# Designing a nanobody for the ATP synthase epsilon chain

The target is the epsilon chain of ATP synthase from Planctomycetia. The site is a set of largely hydrophobic strands and adjoining loops, dotted with charged side chains.

Target sequence: MAGISCIVVTPEDTILDEKADFVVVPLFDGELGIGANHSPMIGRLGYGELRLRTGGNVQRFYVDGGFVEVLGDTITVLTNQAVLTTEVDLEESRSQLAEANKLPIATAEQLEIRERRISQARGKIRLADRG

Starting nanobody: QVQLQESGGGLVQAGGSLRLSCAASGRTSSILAMGWFRQAPGTEREFVAAIMWEIGRTYYADSVKGRFTISIDKAKNTVYLQMNSLKPEDTAVYYCAAVEEVTPLDDFDYWGQGTQVTVSS

Modelled complex:
């Protein structure tokens, strides 16, 4: 069976270790589709939807930034969080955006934290709002 | 916007060891990965090793696995290549390279000037 192995890990757990026909990962400036025989690559993972297609079924996860690597027919996603898209709560995500918009920006570190939190919340809102 | 300066090259006998250093300066907070490439006369530049800056994952060409080790010192913005069990075919100019966002492992964004490594038999 020709296919790709997709491994999704957080610092705490391996969330997913499955074969897939095709995987889509979020990057900072778009999405990348990965099938068998994709060239080796590494990249920064965005805040958005990871999709795995297996035999007509599609699994969808919110991933919370991190990194992606493609080596051979193995995709490894290193993220702080991965949850099923259906488990993302729209109201909670909107509250997170509101709280992030209140964060201070007096230092470069504070600005970076605020921008990250805004991007995370917006990514969740986009996914939860689609249903 | 990232400047790279290699050091540590030189002449060494086969079987010997050498450690290359590459210091990064400029806009280094955006670096995804740093690595080493090499080019011998009359050949194409080839990938040697890379390391992801934040998480420390390493990647090696098959020809150097087990002999070379890449590492980083984040405090000094420096990447190292420890080269052991050197062979004459390791003779090349070694280039430090860096990438910010996404790359095929054989193509990086920023390059140093290179440092010569010569392995005599």
């Amino acid at each position: 069976m020709a296919g790709i192995s997709c491994i999704v890990v957080t610092p705490e757990d391996t969330i997913l270790d499955e074969k897939a026909d095709f995987v889509v990962v979020p990057l900072f400036d778009g999405e990348l589709g990965i099938g068998a025989n994709h060239s080796p690559m590494i990249g920064r993972l965005g805040y958005g939807e990871l999709r795995l297609r297996t035999g007509g079924n599609v699994q969808r996860f919110y991933v919370d930034g991190g990194f992606v690597e493609v080596l051979g027919d193995t995709i490894t996603v290193l993220t702080n969080q991965a949850v099923l898209t259906t488990e993302v709560d729209l109201e909670e995500s909107r509250s997170q955006l509101a709280e992030a918009n209140k964060l201070p920006i007096a230092t470069a570190e504070q600005l970076e934290i605020r921008e990250r939190r805004i991007s995370q919340a917006r990514g969740k809102i986009r996914l939860a709002d689609r249903g | 916007q990232v400047q790279l300066q290699e050091s540590g090259g030189g002449l060494v006998q086969a079987g010997g060891s050498l450690r290359l250093s590459c210091a990064a300066s400029g806009r280094t907070s955006s670096i995804l990965a740093m690595g080493w490439f090499r080019q011998a006369p009359g050949t194409e530049r080839e990938f040697v090793a890379a390391i992801m800056w934040e998480i420390g994952r390493t990647y090696y060409a098959d020809s150097v696995k087990g002999r070379f080790t890449i590492s980083i010192d984040k405090a000094k913005n420096t990447v190292y290549l420890q080269m052991n069990s050197l062979k004459p075919e390791d003779t090349a100019v070694y280039y430090c390279a860096a990438v910010e966002e996404v790359t095929p492992l054989d193509d990086f964004d920023y390059w140093g000037q290179g440092t010569q490594v010569t392995v005599s038999s």

Numbering runs sequentially along each chain. The nanobody's CDR1 loop hydrogen-bonds to target R44, CDR2 covers target F67 and E69, and CDR3 forms backbone-to-backbone hydrogen bonds with target P40, I42 and R44.

All structures and binding effects here are computed, not measured, and may be mistaken. Each design is built from and compared with the best so far, called the reference.

## I55V and T103W

Would the I55V, T103W design bind better or worse than the starting nanobody? Far worse, the prediction says.

In the reference, CDR2's I55 rests on target F67, while CDR3's T103 lies against target I42 and pairs with its backbone. The variant cannot be placed reliably. A bulky tryptophan may obstruct that pairing, though the shorter valine could also contribute.

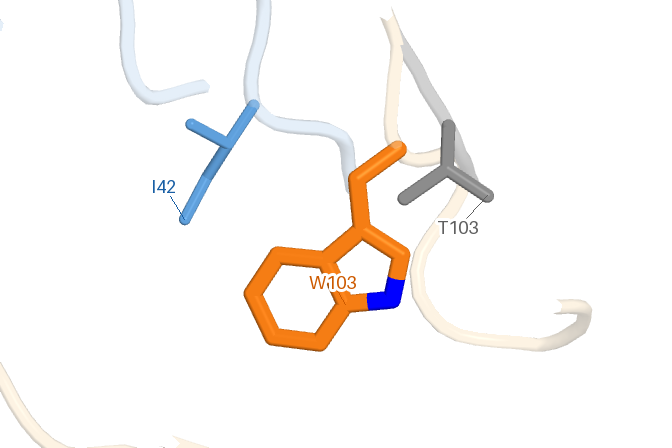
T103W beside target I42, with the old side chain gray, the new one orange and the target's residues blue. In every panel, a dashed line is a polar contact in that particular model; the text goes by what most predictions agree on, which may be fewer bonds.

## M52F and E101N

After M52F and E101N, does the nanobody bind more or less avidly? Much less avidly, as modelled.

CDR2's M52 originally contacts target F67. CDR3's E101 touches target F28 and holds target R44 through a salt bridge and a backbone bond. No dependable complex emerges afterward. The rigid ring may fit poorly where flexible methionine sat, or asparagine may unsettle CDR3.

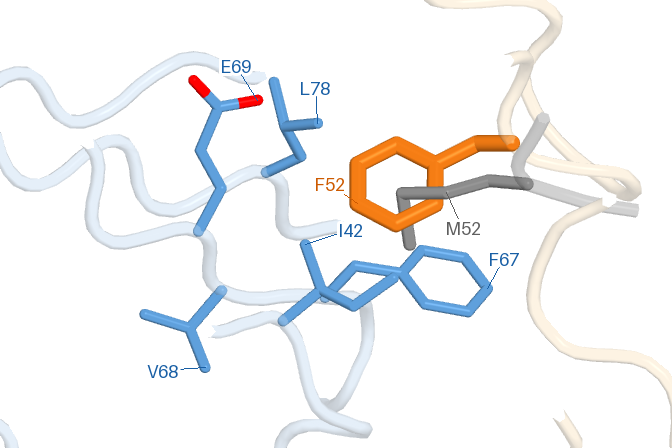
M52F with target I42, F67, E69 and L78.

## I31A and E100T

Is the I31A, E100T pair affinity-enhancing, affinity-reducing or neutral? It is predicted to be neutral, so the reference stays.

Both positions, in CDR1 and CDR3 respectively, keep their backbone hydrogen bonds to target R44, which may explain why their side chains can change. Nanobody L32 loses contact with R44 at no evident cost.

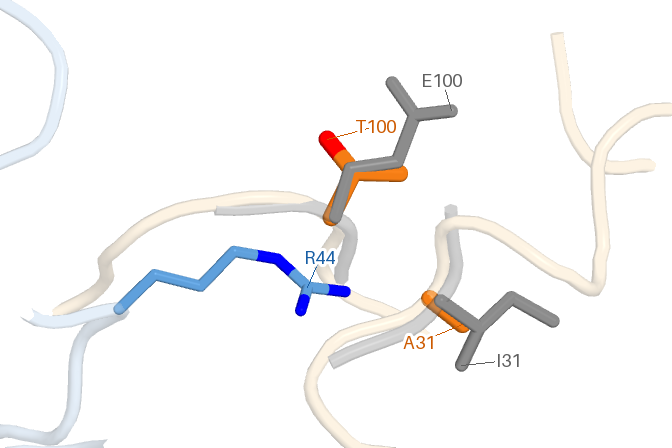
I31A and E100T around target R44.

## E101G and P104S

Do E101G and P104S leave the nanobody binding better or worse than the reference? Better, by prediction, and both are carried forward.

Glycine gives up the contact with target F28 and the salt bridge to target R44, but keeps the backbone bond. Further along CDR3, serine only grazes target P40 and M41, as proline did. These contacts do not explain the gain, though a more flexible loop might settle more easily against the strand.

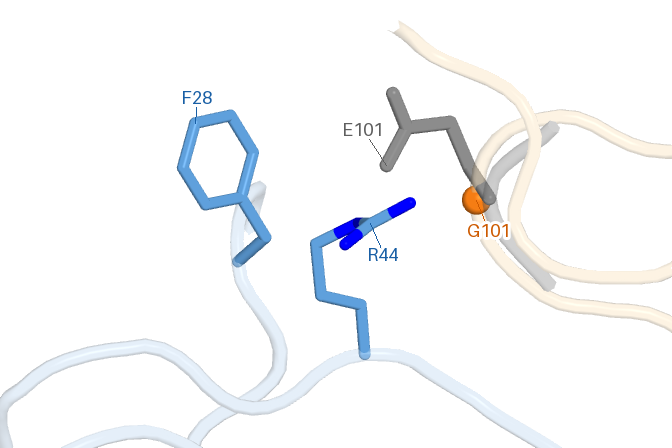
E101G with target F28 and R44.

## V102K and T103S

Would V102K with T103S bind better or worse? The computed answer is better, making this the new reference.

In CDR3, V102 lies against target L27 and G43. Lysine instead reaches the target loop at F28 and D29, forming a salt bridge with the aspartate. S103 keeps the backbone bond to target I42 but loses threonine's packing. The charge pair is a plausible source of the gain, although the two replacements are not separated here.

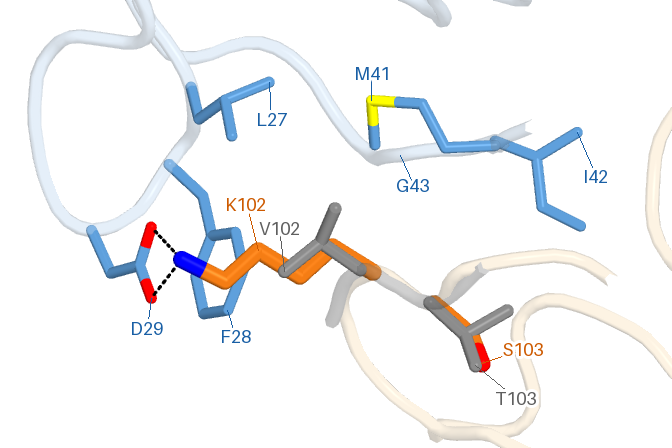
V102K and T103S among target L27, F28, D29, I42 and G43.

## L105F

Is binding more or less avid after L105F? It is expected to be more avid, and F105 joins the reference.

At this CDR3 position, leucine contacts target P40 and I42. Phenylalanine covers M41 as well, while giving up the backbone bond to P40. Elsewhere, nanobody I55 gains contact with target L78, and nanobody E54 loses a salt bridge to target R44. The broad ring probably suits this hydrophobic patch well enough to outweigh the losses.

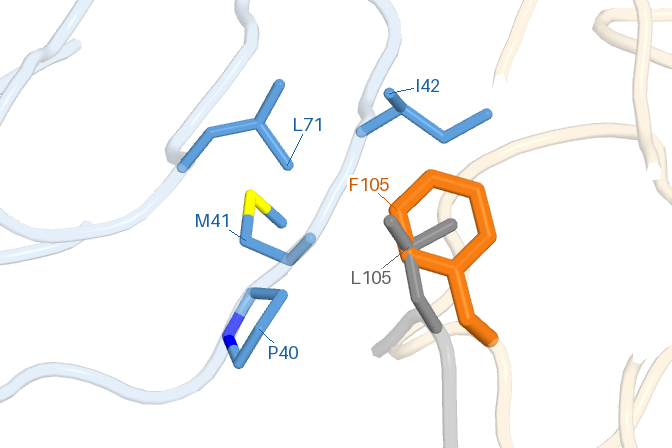
L105F with target P40, M41, I42 and L71.

## Y59F and F105M

Do Y59F and F105M enhance affinity, reduce it or leave it alone? They sharply reduce predicted affinity.

Without its hydroxyl, CDR2's residue 59 loses the hydrogen bond to target E69, and its contact with target L71 goes too. M105 regains the backbone bond to target P40 but leaves M41. Nanobody M52 and I55 also shed contacts, while R57 gains one. Either replacement could account for the drop.

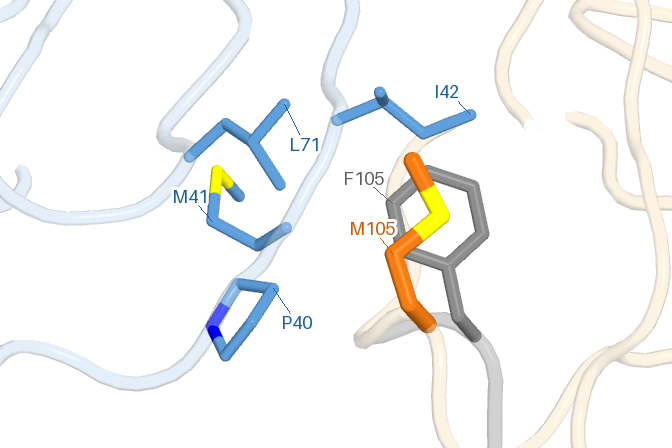
F105M with target P40, M41, I42 and L71.

## I31V and Y59W

Do I31V and Y59W leave the nanobody binding its target better or worse than the reference? Worse, according to the prediction.

V31 loses the backbone bond to target R44 and only brushes it. W59 still hydrogen-bonds to target E69 and touches I42, but no longer nestles against E69 or L71. Nanobody I55 also leaves target L78. Tyrosine's shape may matter alongside its hydrogen bond, though valine's share is unknown.

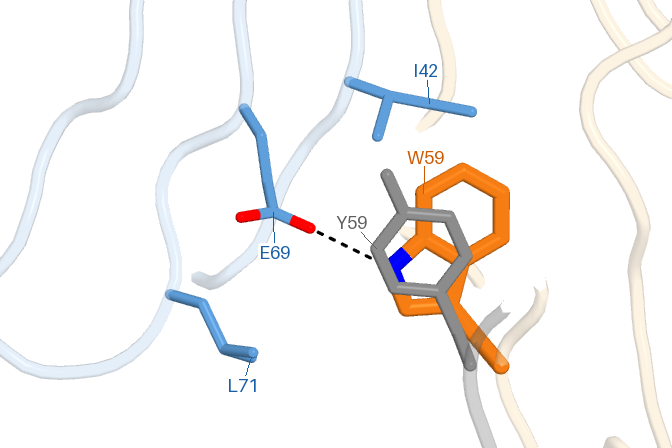
Y59W with target I42, E69 and L71.

## E100I and S104G

Would the E100I, S104G design bind better or worse than the reference? Neither: modelled binding is about the same, and the pair is not kept.

I100 makes a backbone bond to target R44, which E100 hardly reaches in this reference, while nanobody I31 loses its own. G104, like serine, merely skims target P40 and M41. Neither CDR3 side chain seems to carry much of the interface.

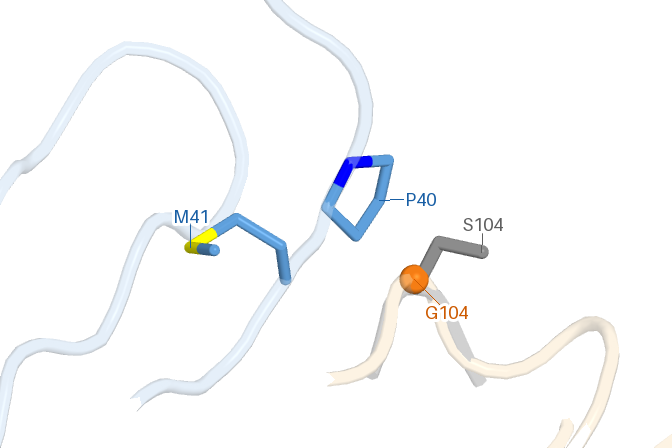
S104G near target P40 and M41.

## M52H and G101M

After M52H and G101M, is the target bound more or less avidly? Far less avidly, the computation suggests.

In the reference, M52 sits on target I42 and F67, and G101 pairs with the backbone of target R44. The variant's placement is too uncertain to assign contacts. Polar histidine may suit that greasy surface poorly, and methionine may deny CDR3 a shape that glycine allows.

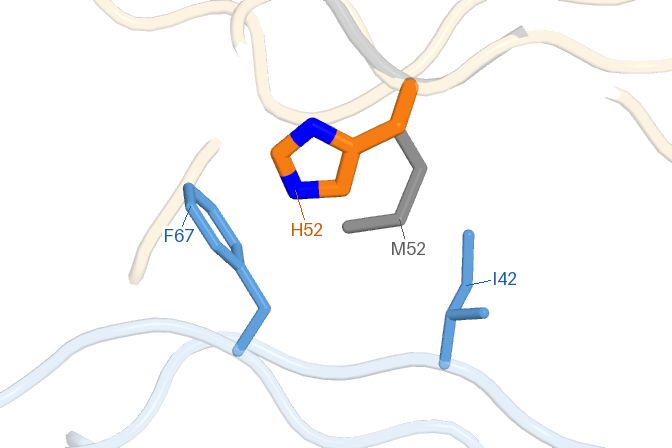
M52H with target I42 and F67, the variant laid onto the earlier design's pose.

## G101Y and F105Y

Should G101Y with F105Y count as affinity-enhancing, affinity-reducing or neutral? It is predicted to be strongly affinity-reducing.

The nanobody binds in a different modelled position. Y101 loses the backbone bond to target R44, and Y105 leaves target P40, M41 and I42 for A108, E109 and E112. Bulk at 101 or a hydroxyl at 105 could disfavor the original arrangement.

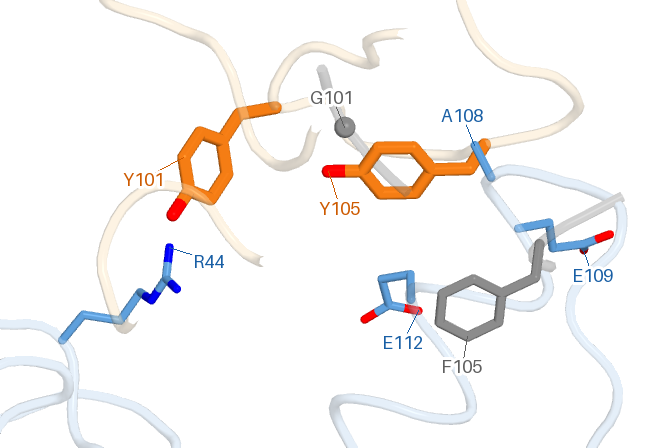
F105Y and G101Y with target R44, A108, E109 and E112, the old binder laid onto the new pose.

## Y59R and S103T

With Y59R and S103T, does the nanobody hold its target better or worse than the reference? Predicted binding is worse.

R59 touches target P40, abandoning tyrosine's contacts with I42, E69 and L71, and forms no salt bridge with E69 despite its charge. Nanobody I55 loses target F67. T103 keeps its backbone bond and adds packing against target I42, so the arginine looks the likelier cause.

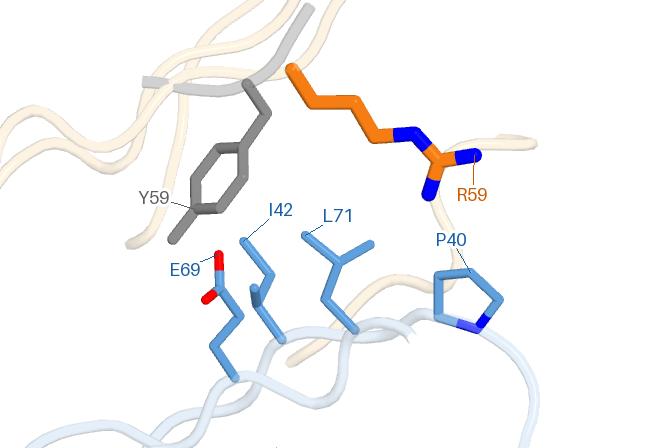
Y59R with target P40, I42, E69 and L71.

## I31V and K102R

Would I31V with K102R bind better or worse? Neither: it is computed to bind about equally, and the reference stands.

V31 keeps the backbone bond to target R44 this time. R102 leans on target L27, giving up lysine's F28 contact and D29 salt bridge. That particular bridge therefore seems dispensable, perhaps because a positive charge near the acidic loop is enough.

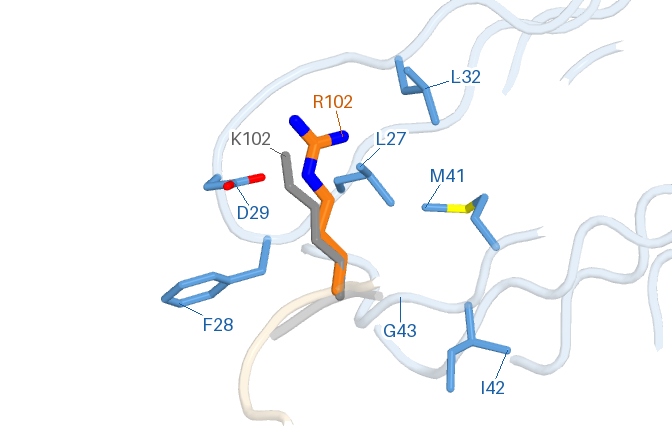
K102R with target L27, F28 and D29.

## K102L

After K102L, does the nanobody bind more or less avidly? Less avidly, by prediction.

Leucine touches target M41 in place of F28 and D29, and nanobody I55 slips off target L78. Taken with the valine and arginine designs, this single replacement suggests that position 102 prefers a long, positive side chain to a hydrophobic one.

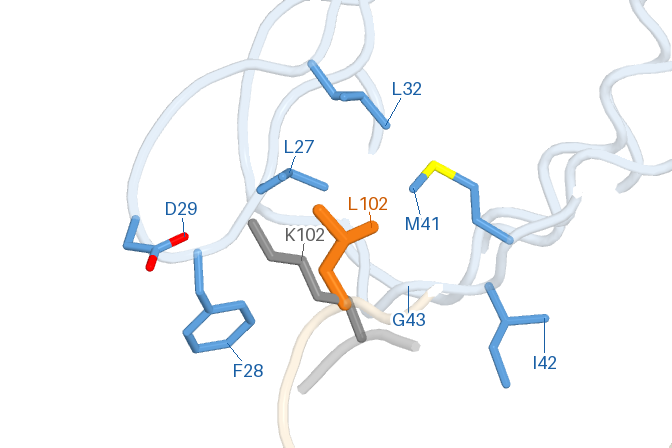
K102L with target F28, D29 and M41.

## S30I and S103R

Are S30I and S103R together affinity-enhancing, affinity-reducing or neutral? Affinity-reducing, by a large computed margin.

In the reference, CDR1's S30 makes a backbone bond to target R44, and S103 makes one to target I42. The variant yields no trustworthy arrangement. Arginine, like tryptophan earlier, may be too large where the backbones meet, but isoleucine's effect cannot be excluded.

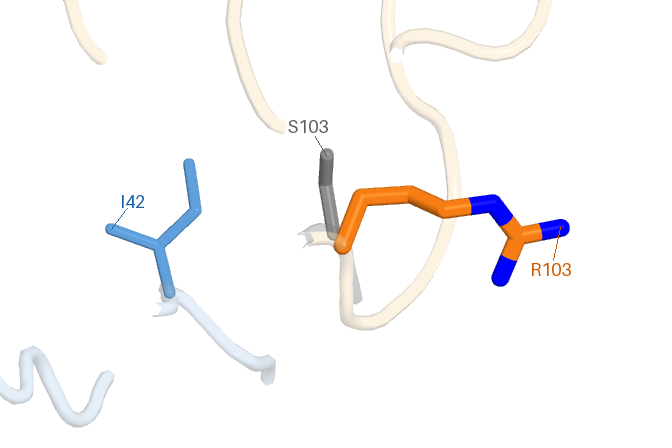
S103R beside target I42.

## G56D and F105I

Do G56D and F105I leave the nanobody binding its target better or worse? Binding is modelled as far worse.

CDR2's position 56 makes no lasting target contact as either residue. I105 recovers the backbone bond to target P40 and still touches P40 and I42, but misses M41, just as leucine and methionine do. Losing the ring may hurt, and aspartate could also distort CDR2.

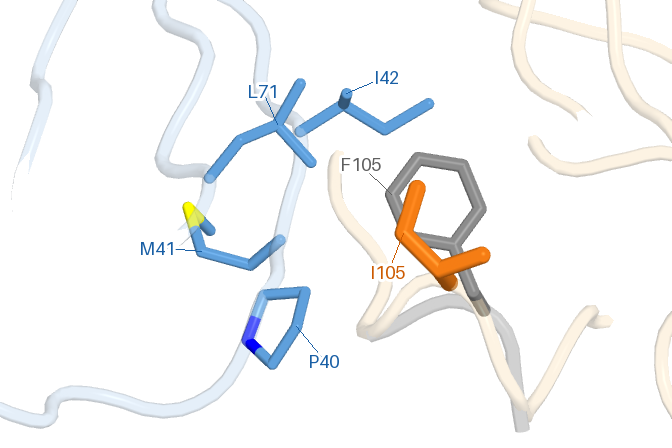
F105I with target P40, M41, I42 and L71.

## I31V and S103T

Would the I31V, S103T design bind better or worse than the reference? Better, the prediction says, and both replacements are kept.

V31 retains the backbone bond to target R44. T103 retains its bond to target I42 and adds packing there, plausibly through its extra methyl group. Neither replacement is tested alone, but the result suggests that their earlier partners, Y59W and Y59R, were behind those designs' losses.

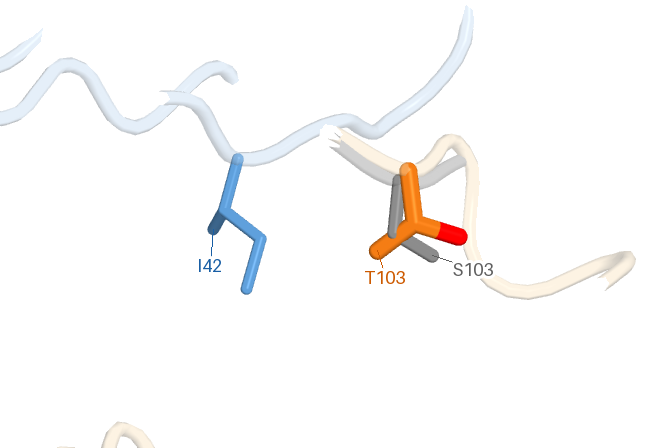
S103T beside target I42.

## The final design: I31V, E101G, V102K, P104S and L105F

That last design is the best overall, and is predicted to bind far better than the starting nanobody. Position 103 has returned to its original threonine.

Final sequence: QVQLQESGGGLVQAGGSLRLSCAASGRTSSVLAMGWFRQAPGTEREFVAAIMWEIGRTYYADSVKGRFTISIDKAKNTVYLQMNSLKPEDTAVYYCAAVEGKTSFDDFDYWGQGTQVTVSS

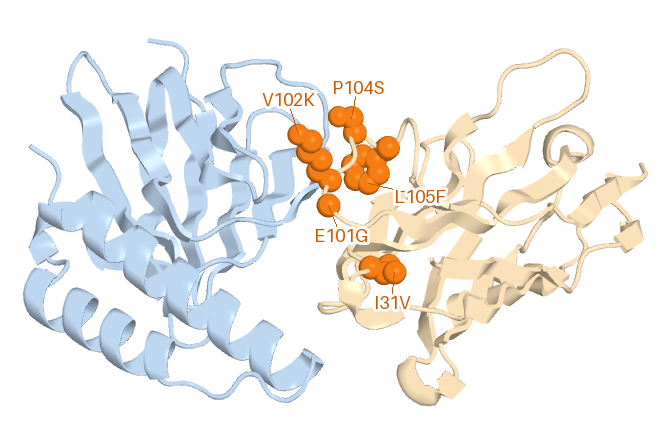
The final complex, with the target pale blue, the nanobody pale orange and the side chains that differ from the start as orange spheres.

## What this target wants from a binder

The predictions favor a CDR3 that pairs its backbone with the target strand at I42 and R44, using small residues: glycine at 101 and threonine, or else serine, at 103. Between those positions, they favor lysine or arginine at 102, near the target's D29 loop. At 105 they favor phenylalanine, spread across target P40, M41 and I42.

In CDR2, the favored designs keep M52 and I55 against the hydrophobic surface around target F67, and R57 paired with target E69. They also keep Y59, the only residue tried there that both hydrogen-bonds to target E69 and reaches L71. CDR1 supplies backbone bonds to target R44 and hydrophobic packing through L32. Nanobody positions 31, 100 and 104 appear more forgiving.

The predictions argue against leucine at 102, bulky residues at 101 or 103, rings at 52, and replacing Y59 or F105. Most of those warnings rest on paired replacements, so the clearest lessons are the two tested alone: phenylalanine over leucine at 105, and lysine over leucine at 102.